How can one binder satisfy greasy side chains, charged groups and exposed backbone at once? This site on a DUF493 domain-containing protein from Bdellovibrionales presents all three, across strands, loops and a helix. Our nanobody must cover nonpolar surface without burying polar groups unpaired.

Target: MRGSMLKDEELATLKKLLETQYQWPCRYLFKFIVPHNQVPKVKALFPGEDIQLKASRNGNYVGLTVNIHLESADVVIAIYQKASQIKGLISL

Starting nanobody: QVQLVESGGGLVQAGGSLRLSCAASGITFILDLMAWYRQDPGKQRALVARIRRNGLAIYDDSVKGRFTISRDNAKNTVHLQMNSLKPEDTAVYYCNAYNYREVAIYWGQGTQVTVSS

Backbone model:
């Protein structure tokens, strides 16, 4: 079962949206929520980038916002694919 | 305080349909992500379907083509139309939602779906 991972047809739909709604290269906004112990894995996806962090009320989860300049929709999709392998990660 | 309240569960014959509904109260903003999970006895909750603010939905392979998730952003409600039900669809179904602004995860109390042969 492919669980929380994006499926191939969902990725194709997302790629089409990114190509039609954005002019590349441009800045793209990622929003993630992860268990607090997974934060280092998310940071590793964005070396050298500023990441805004906000903890949940009880500290068990962390919201991450990354505003990053990217060359194409394909790079966005690749980042989502890598992110989907992080246990407990939710892409918003 | 945010509350998720499920409705629409019950007992149905195999081949039948149910429509689950979940309403979020205590908020004035649109939830970023809404979902339905199921729980079988002795197992962890498993994703059934998930829908984003923009309407993009994903489904577990076992329900694809039979279940449809939809949402009404103005009301912060999510629905699961469950068609062609099978006995293996029997489970407790939970509404789930995510709020980015507060970094918050919400769960409903669950609604029982029982499909008899």
């Amino acid at each position: 079962m492919r669980g929380s991972m994006l499926k191939d047809e969902e990725l194709a739909t997302l790629k089409k949206l990114l190509e039609t709604q954005y002019q590349w290269p441009c800045r793209y906004l990622f929003k993630f929520i992860v268990p607090h112990n997974q934060v280092p894995k998310v940071k590793a996806l964005f070396p050298g980038e500023d990441i805004q962090l906000k903890a949940s009320r009880n500290g068990n989860y962390v919201g991450l916002t990354v505003n990053i300049h990217l060359e194409s929709a394909d790079v966005v999709i690749a980042i989502y694919q890598k992110a989907s392998q992080i246990k407990g990660l939710i892409s918003l | 305080q945010v509350q998720l309240v499920e409705s629409g569960g019950g007992l149905v014959q195999a081949g039948g349909s149910l429509r689950l509904s979940c309403a979020a109260s205590g908020i004035t903003f649109i939830l970023d992500l809404m979902a339905w999970y199921r729980q079988d006895p002795g197992k962890q909750r498993a994703l059934v379907a998930r829908i984003r603010r923009n309407g993009l939905a994903i489904y577990d392979d076992s329900v694809k083509g039979r279940f449809t998730i939809s949402r009404d952003n103005a009301k912060n409600t999510v629905h699961l139309q469950m068609n062609s039900l099978k006995p293996e669809d029997t489970a407790v179904y939970y509404c789930n939602a995510y709020n980015y602004r507060e970094v918050a995860i919400y769960w409903g109390q669950g609604t029982q779906v029982t499909v008899s042969s």

All structures and binding outcomes here are computed predictions, not measurements. Numbering is sequential along each chain, without an antibody scheme. Substitutions are always in the binder, and each variant is built from and compared with the incumbent, the best design so far.

## Variant 1

Binder I58 packs against target E10, binder Y59 makes a backbone hydrogen bond to target K7, and binder Y98 touches target I90. What does I58L/Y59V/Y98R do?

Prediction: Strongly deleterious, with no reliable pose. Placing a charge beside nonpolar target I90 may be costly, but the substitutions cannot be separated.

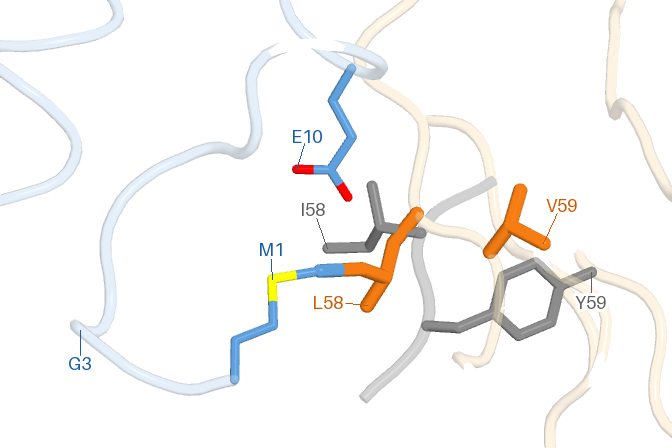
I58L/Y59V near target M1, G3 and E10, with old side chains gray, new ones orange and target residues blue. Throughout, dashed lines are the polar contacts of just the one model drawn; a bond that most other predictions lack is treated as absent in the text.

## Variant 2

In CDR3, V103 nestles among target I33, K54 to S56 and Y61 to G63. What if it changes along with binder positions 58 and 98, in I58H/Y98M/V103M?

Prediction: Neutral, so the incumbent stays. H58 hydrogen-bonds to target E10 and M98 meets target I33. M103 keeps most of valine's neighbors, although it and binder I105 lose target Y61. Gains and losses may cancel.

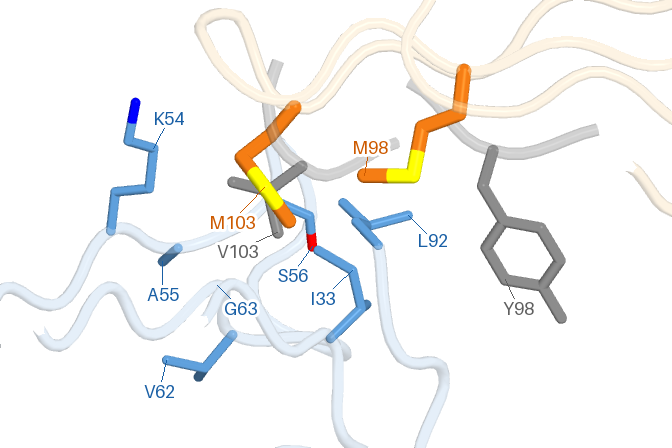
V103M/Y98M with target I33, K54, A55, S56 and G63.

## Variant 3

In CDR2, R52 hydrogen-bonds to the target S91 backbone, A57 has no steady partner, and I58 rests on target E10. How does R52L/A57T/I58S fare?

Prediction: Tolerated, but not retained. L52 and T57 only graze the target, while S58 adds a hydrogen bond to target E10, perhaps offsetting the one lost.

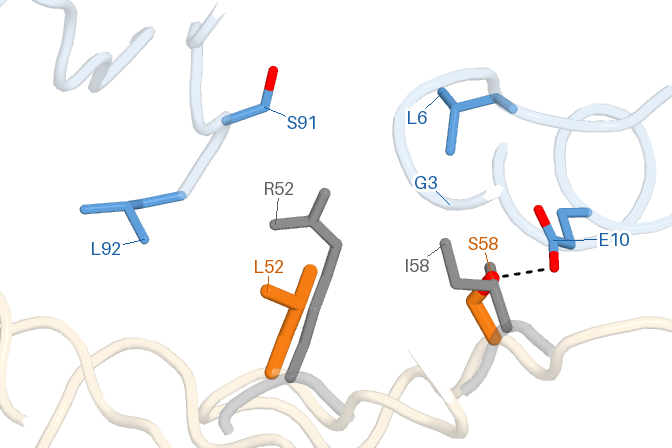
R52L/I58S beside target L6, E10, S91 and L92.

## Variant 4

CDR3's Y100 packs against target K31, I33, L64 and L92 and hydrogen-bonds to L64 and T65. What follows from R52F/Y98D/Y100V, which also alters the partners of target S91 and I90?

Prediction: The effect is strongly negative, and no convincing complex emerges. Valine may underfill the space, and aspartate may suit its nonpolar surroundings poorly.

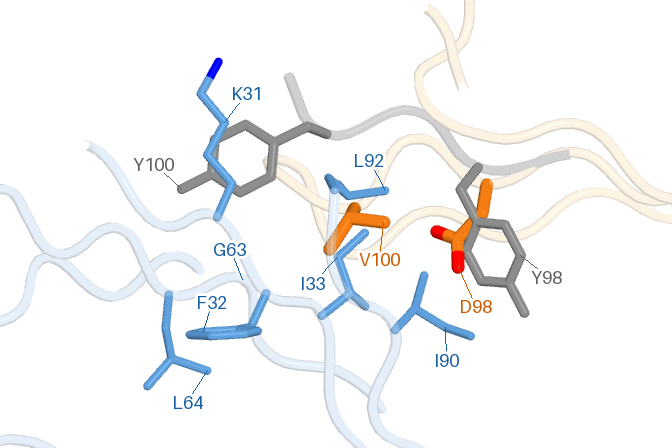
Y100V/Y98D overlaid on the incumbent's pose, with target K31, I33, L64, I90 and L92.

## Variant 5

Binder Y100 offers both an aromatic ring for packing and a hydroxyl for hydrogen bonding. What does Y100M do alone?

Prediction: Beneficial, and this becomes the incumbent. M100 gives up the hydrogen bonds but keeps the packing partners and adds target G63, while binder Y98 gains target I33. A flexible, nonpolar chain probably fits this patch better, and buried hydrogen bonds do not always repay the cost of shedding water.

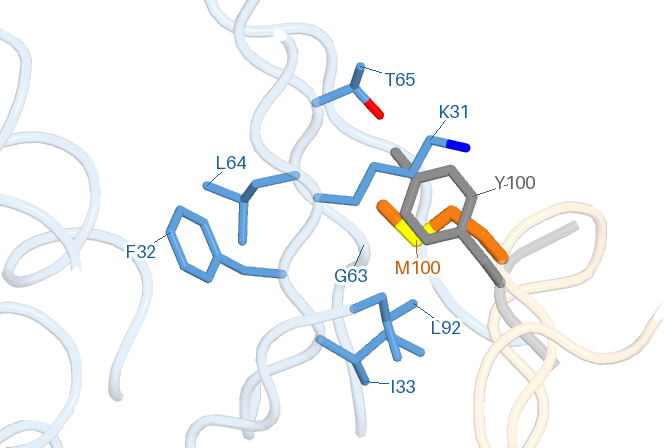
Y100M among target K31, I33, G63, L64, T65 and L92.

## Variant 6

Binder A57 makes no lasting contact. What comes of enlarging it with A57I?

Prediction: Neutral, leaving the incumbent in place. Isoleucine finds no steady partner either, which probably explains the indifference.

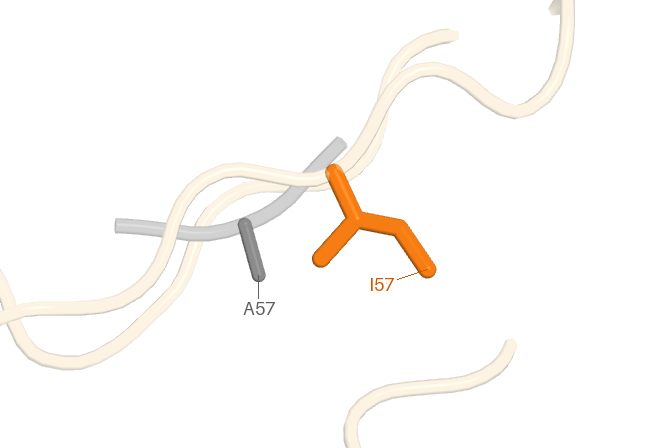
A57I, with no target residue close enough to draw.

## Variant 7

N99 in CDR3 only brushes target I33. How does N99D compare?

Prediction: Level by the score, and not kept. The contact stays marginal, so the new charge presumably avoids burial.

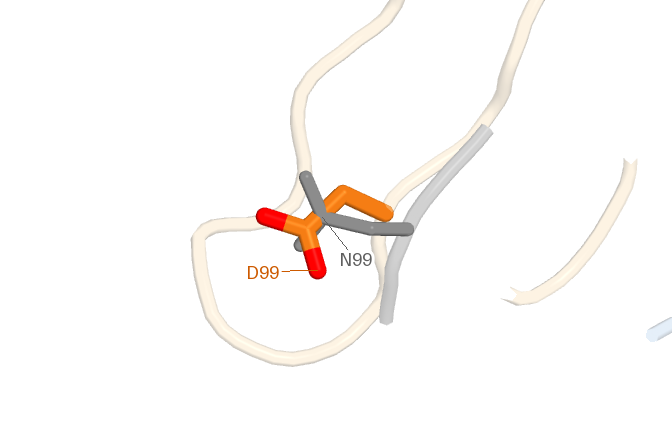
N99D, with no target residue within drawing range.

## Variant 8

D32 in CDR1 touches target L92, L56 in CDR2 touches target L14, and binder V103 lies against the target's strands. What does D32N/L56A/V103L bring?

Prediction: Severely damaging, with no dependable pose to inspect. Alanine may sacrifice helix packing, or leucine's branching may fit poorly at 103. Neither is tested alone.

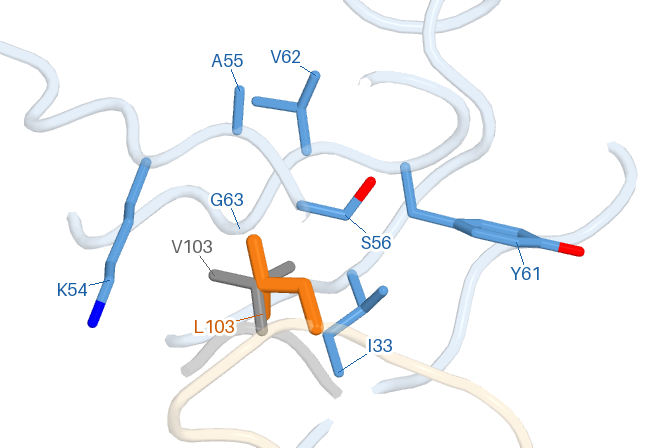
V103L among target I33, K54, S56, Y61 and G63.

## Variant 9

Binder Y98 now contacts target I33 and I90, while binder V103 and I105 share target Y61. What is the effect of Y98E/V103N/I105V?

Prediction: Far inferior by the score, and the binder cannot be placed with confidence. Making two packing residues more polar is a plausible cause.

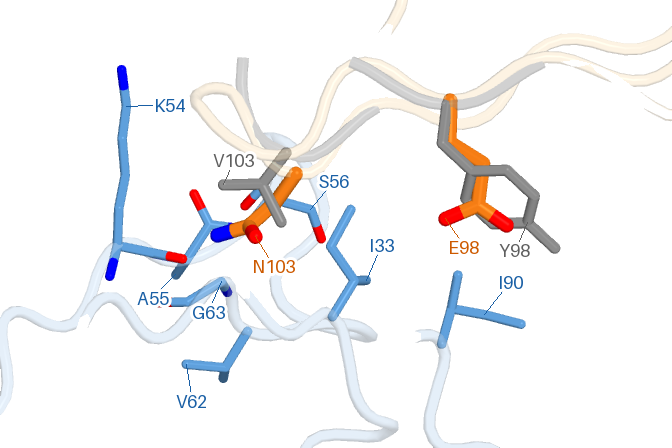
V103N/Y98E overlaid on the incumbent's pose, with target I33, K54, V62 and I90.

## Variant 10

Binder R53 has no steady partner, binder I58 leans on target E10, and binder N99 skims target I33. How does R53A/I58A/N99D fare?

Prediction: Advantageous, and all three carry forward. A58 packs against target K7 and E10. The unchanged binder R50 gains a salt bridge to target E10 and hydrogen bonds to the target backbone at G3 and M5. A smaller residue at 58 may let this region close up, though R53A could contribute. N99D was neutral alone.

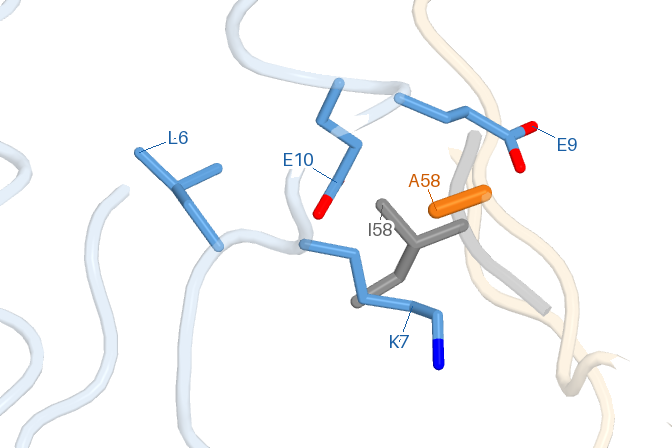
I58A beside target L6, K7, E9 and E10.

## Variant 11

Binder A57 now grazes target E9 and E10, and binder Y59 only skirts target K7 and E9. What does A57I/Y59H do?

Prediction: The effect is positive, giving a new incumbent. H59 makes a backbone hydrogen bond to target E9, while I57 remains peripheral. Histidine may help the backbone settle and seems the likelier contributor, although A57I was isolated only in an earlier design.

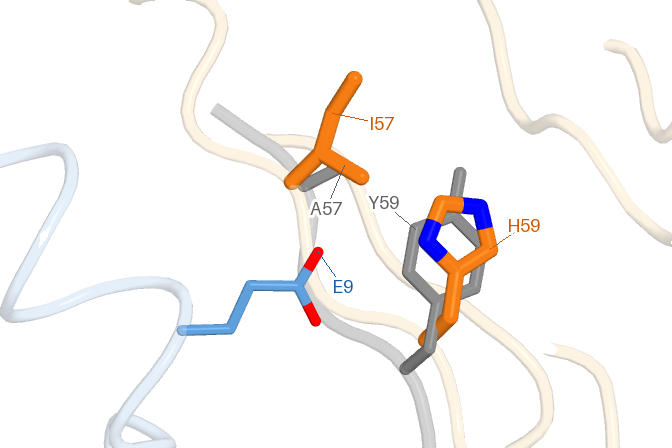
Y59H/A57I near target E9.

## Variant 12

Binder A58 and H59 engage target K7, E9 and E10, while binder M100 covers target K31 to I33, G63, L64 and L92. What happens with A58N/H59Y/M100Y?

Prediction: Strongly deleterious. N58 hydrogen-bonds to target E10 and Y100 recovers its old bonds, but Y59 loses the bond to target E9, and binder R50 and R52 both lose salt bridges to target E10. Binder D61 pairs with target K7 yet approaches the like charge of target E9. The new bonds apparently cannot replace the disrupted network.

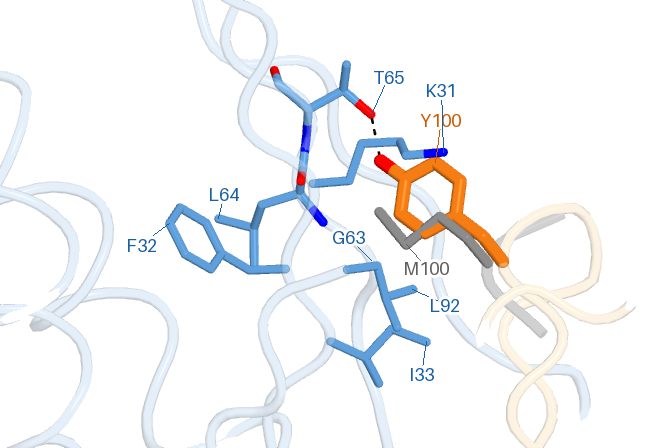
M100Y among target K31, I33, L64, T65 and L92.

## Variant 13

Binder R52 links target E10 and the S91 backbone, and binder M100 occupies its largely nonpolar patch. How does R52L/M100N compare?

Prediction: Far inferior by the score. Each new residue packs only against target L92, and CDR2 loses contacts with target K7, E9 and T13. Asparagine is probably too short and polar. R52L, tolerated within variant 3, now also removes a salt bridge.

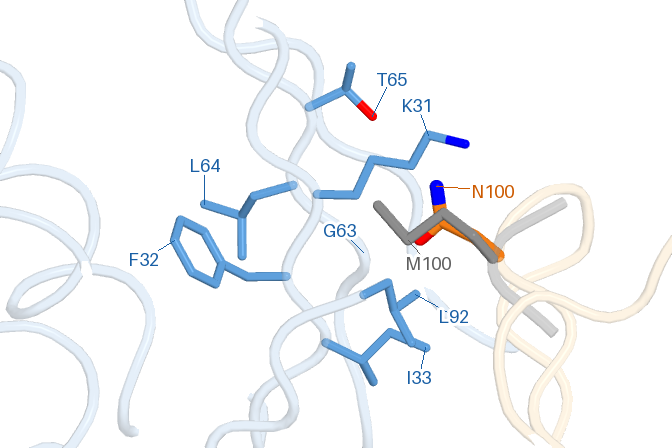
M100N among target K31, F32, I33, L64 and L92.

## Variant 14

Binder I57 lightly touches target E9 and E10. What comes of trimming it with I57V?

Prediction: Neutral, so isoleucine stays. Valine is equally peripheral, suggesting that this side chain contributes little.

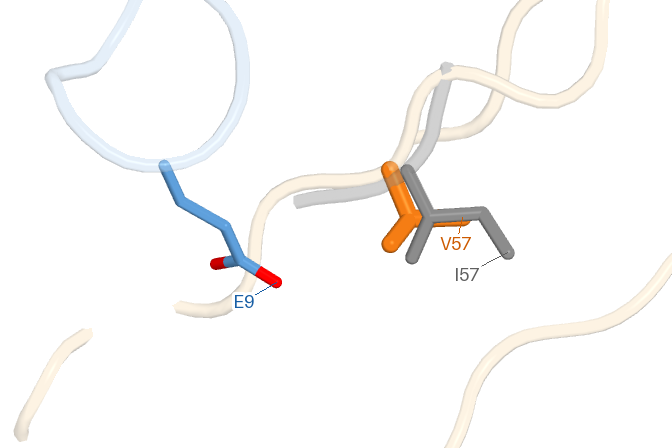
I57V near target E9.

## Variant 15

L33 in CDR1 touches target L92, binder Y98 touches target I90 and L92, and binder I105 touches target Y61. What does L33F/Y98P/I105V do?

Prediction: Superior by the score, and all three are retained. F33 packs against target S4 and I90, P98 against target L92, and V105 against target M1. Binder R50 gains a hydrogen bond to target S4 and binder R52 reaches target L6, while binder M100 loses target F32. Phenylalanine may take over packing that tyrosine vacates, with proline stiffening CDR3, but the credit belongs to the set.

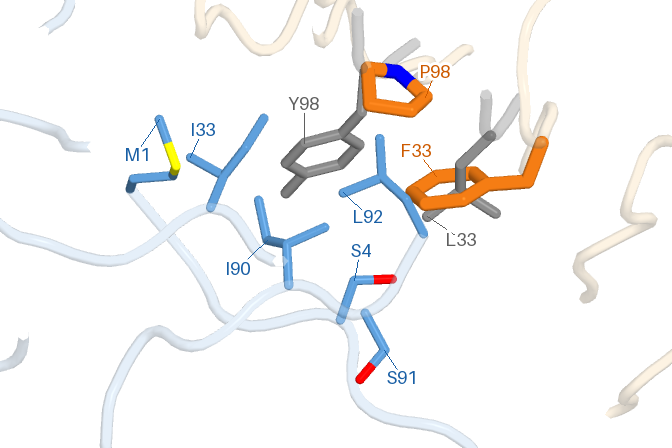
L33F/Y98P with target M1, S4, I90 and L92.

## Variant 16

Binder I57 lies at the fringe of target E9 and E10, whereas binder V103 is surrounded by target residues including I33, A55 and V62. How does I57F/V103F fare?

Prediction: Highly damaging, with no trustworthy pose. Crowding at 103 is the likelier cause, since 57 has accepted several side chains, though none this large.

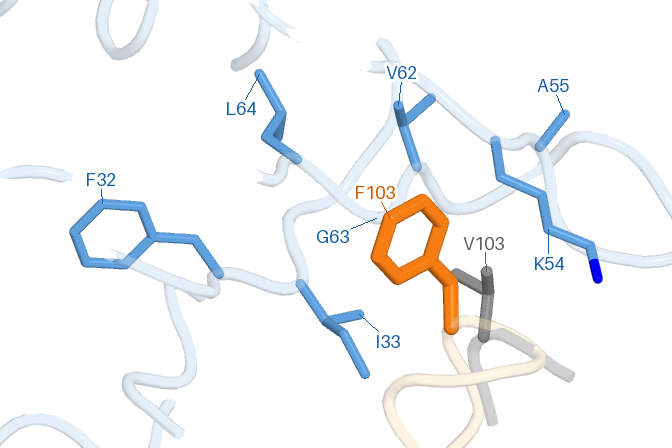
V103F overlaid on the incumbent's pose, with target I33, K54, A55, V62 and G63.

## The resulting design

Variant 15 is the best overall and is predicted to be far superior to the start. It carries L33F/R53A/A57I/I58A/Y59H/Y98P/N99D/Y100M/I105V, and its interface is modelled with confidence.

Final nanobody: QVQLVESGGGLVQAGGSLRLSCAASGITFILDFMAWYRQDPGKQRALVARIRANGLIAHDDSVKGRFTISRDNAKNTVHLQMNSLKPEDTAVYYCNAPDMREVAVYWGQGTQVTVSS

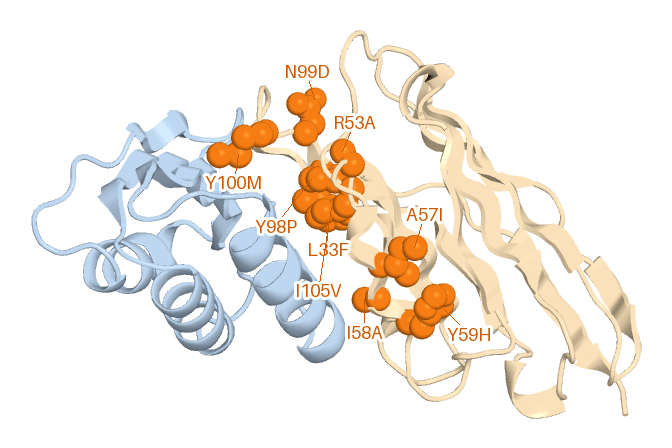
The final complex, with the target pale blue, the binder pale orange and side chains that differ from the start as orange spheres.

## What this target wants

Against the target's strands, the predictions favor nonpolar side chains of fitting shape. Methionine at binder position 100 has the clearest support, from a single substitution. Valine suits 103, with methionine tolerated in combination, and the neighboring R101 backbone bonds to target K54. Binder F33 and P98 cover target I90 and L92, while binder D32 pairs with target K31.

At the acidic helix, the predictions favor positive partners: binder R50 and R52 for target E10, and binder K64 for target E9. These are accompanied in the binder by small A58, by H59, and by L56, which packs against target T13 and L14. Binder positions 57 and 99 appear permissive.

The predictions argue against charge at binder position 98, valine or asparagine at 100, and leucine, asparagine or phenylalanine at 103, although each warning comes from combined substitutions. They also discourage adding hydrogen bonds at the expense of close packing or the salt bridges to target E10.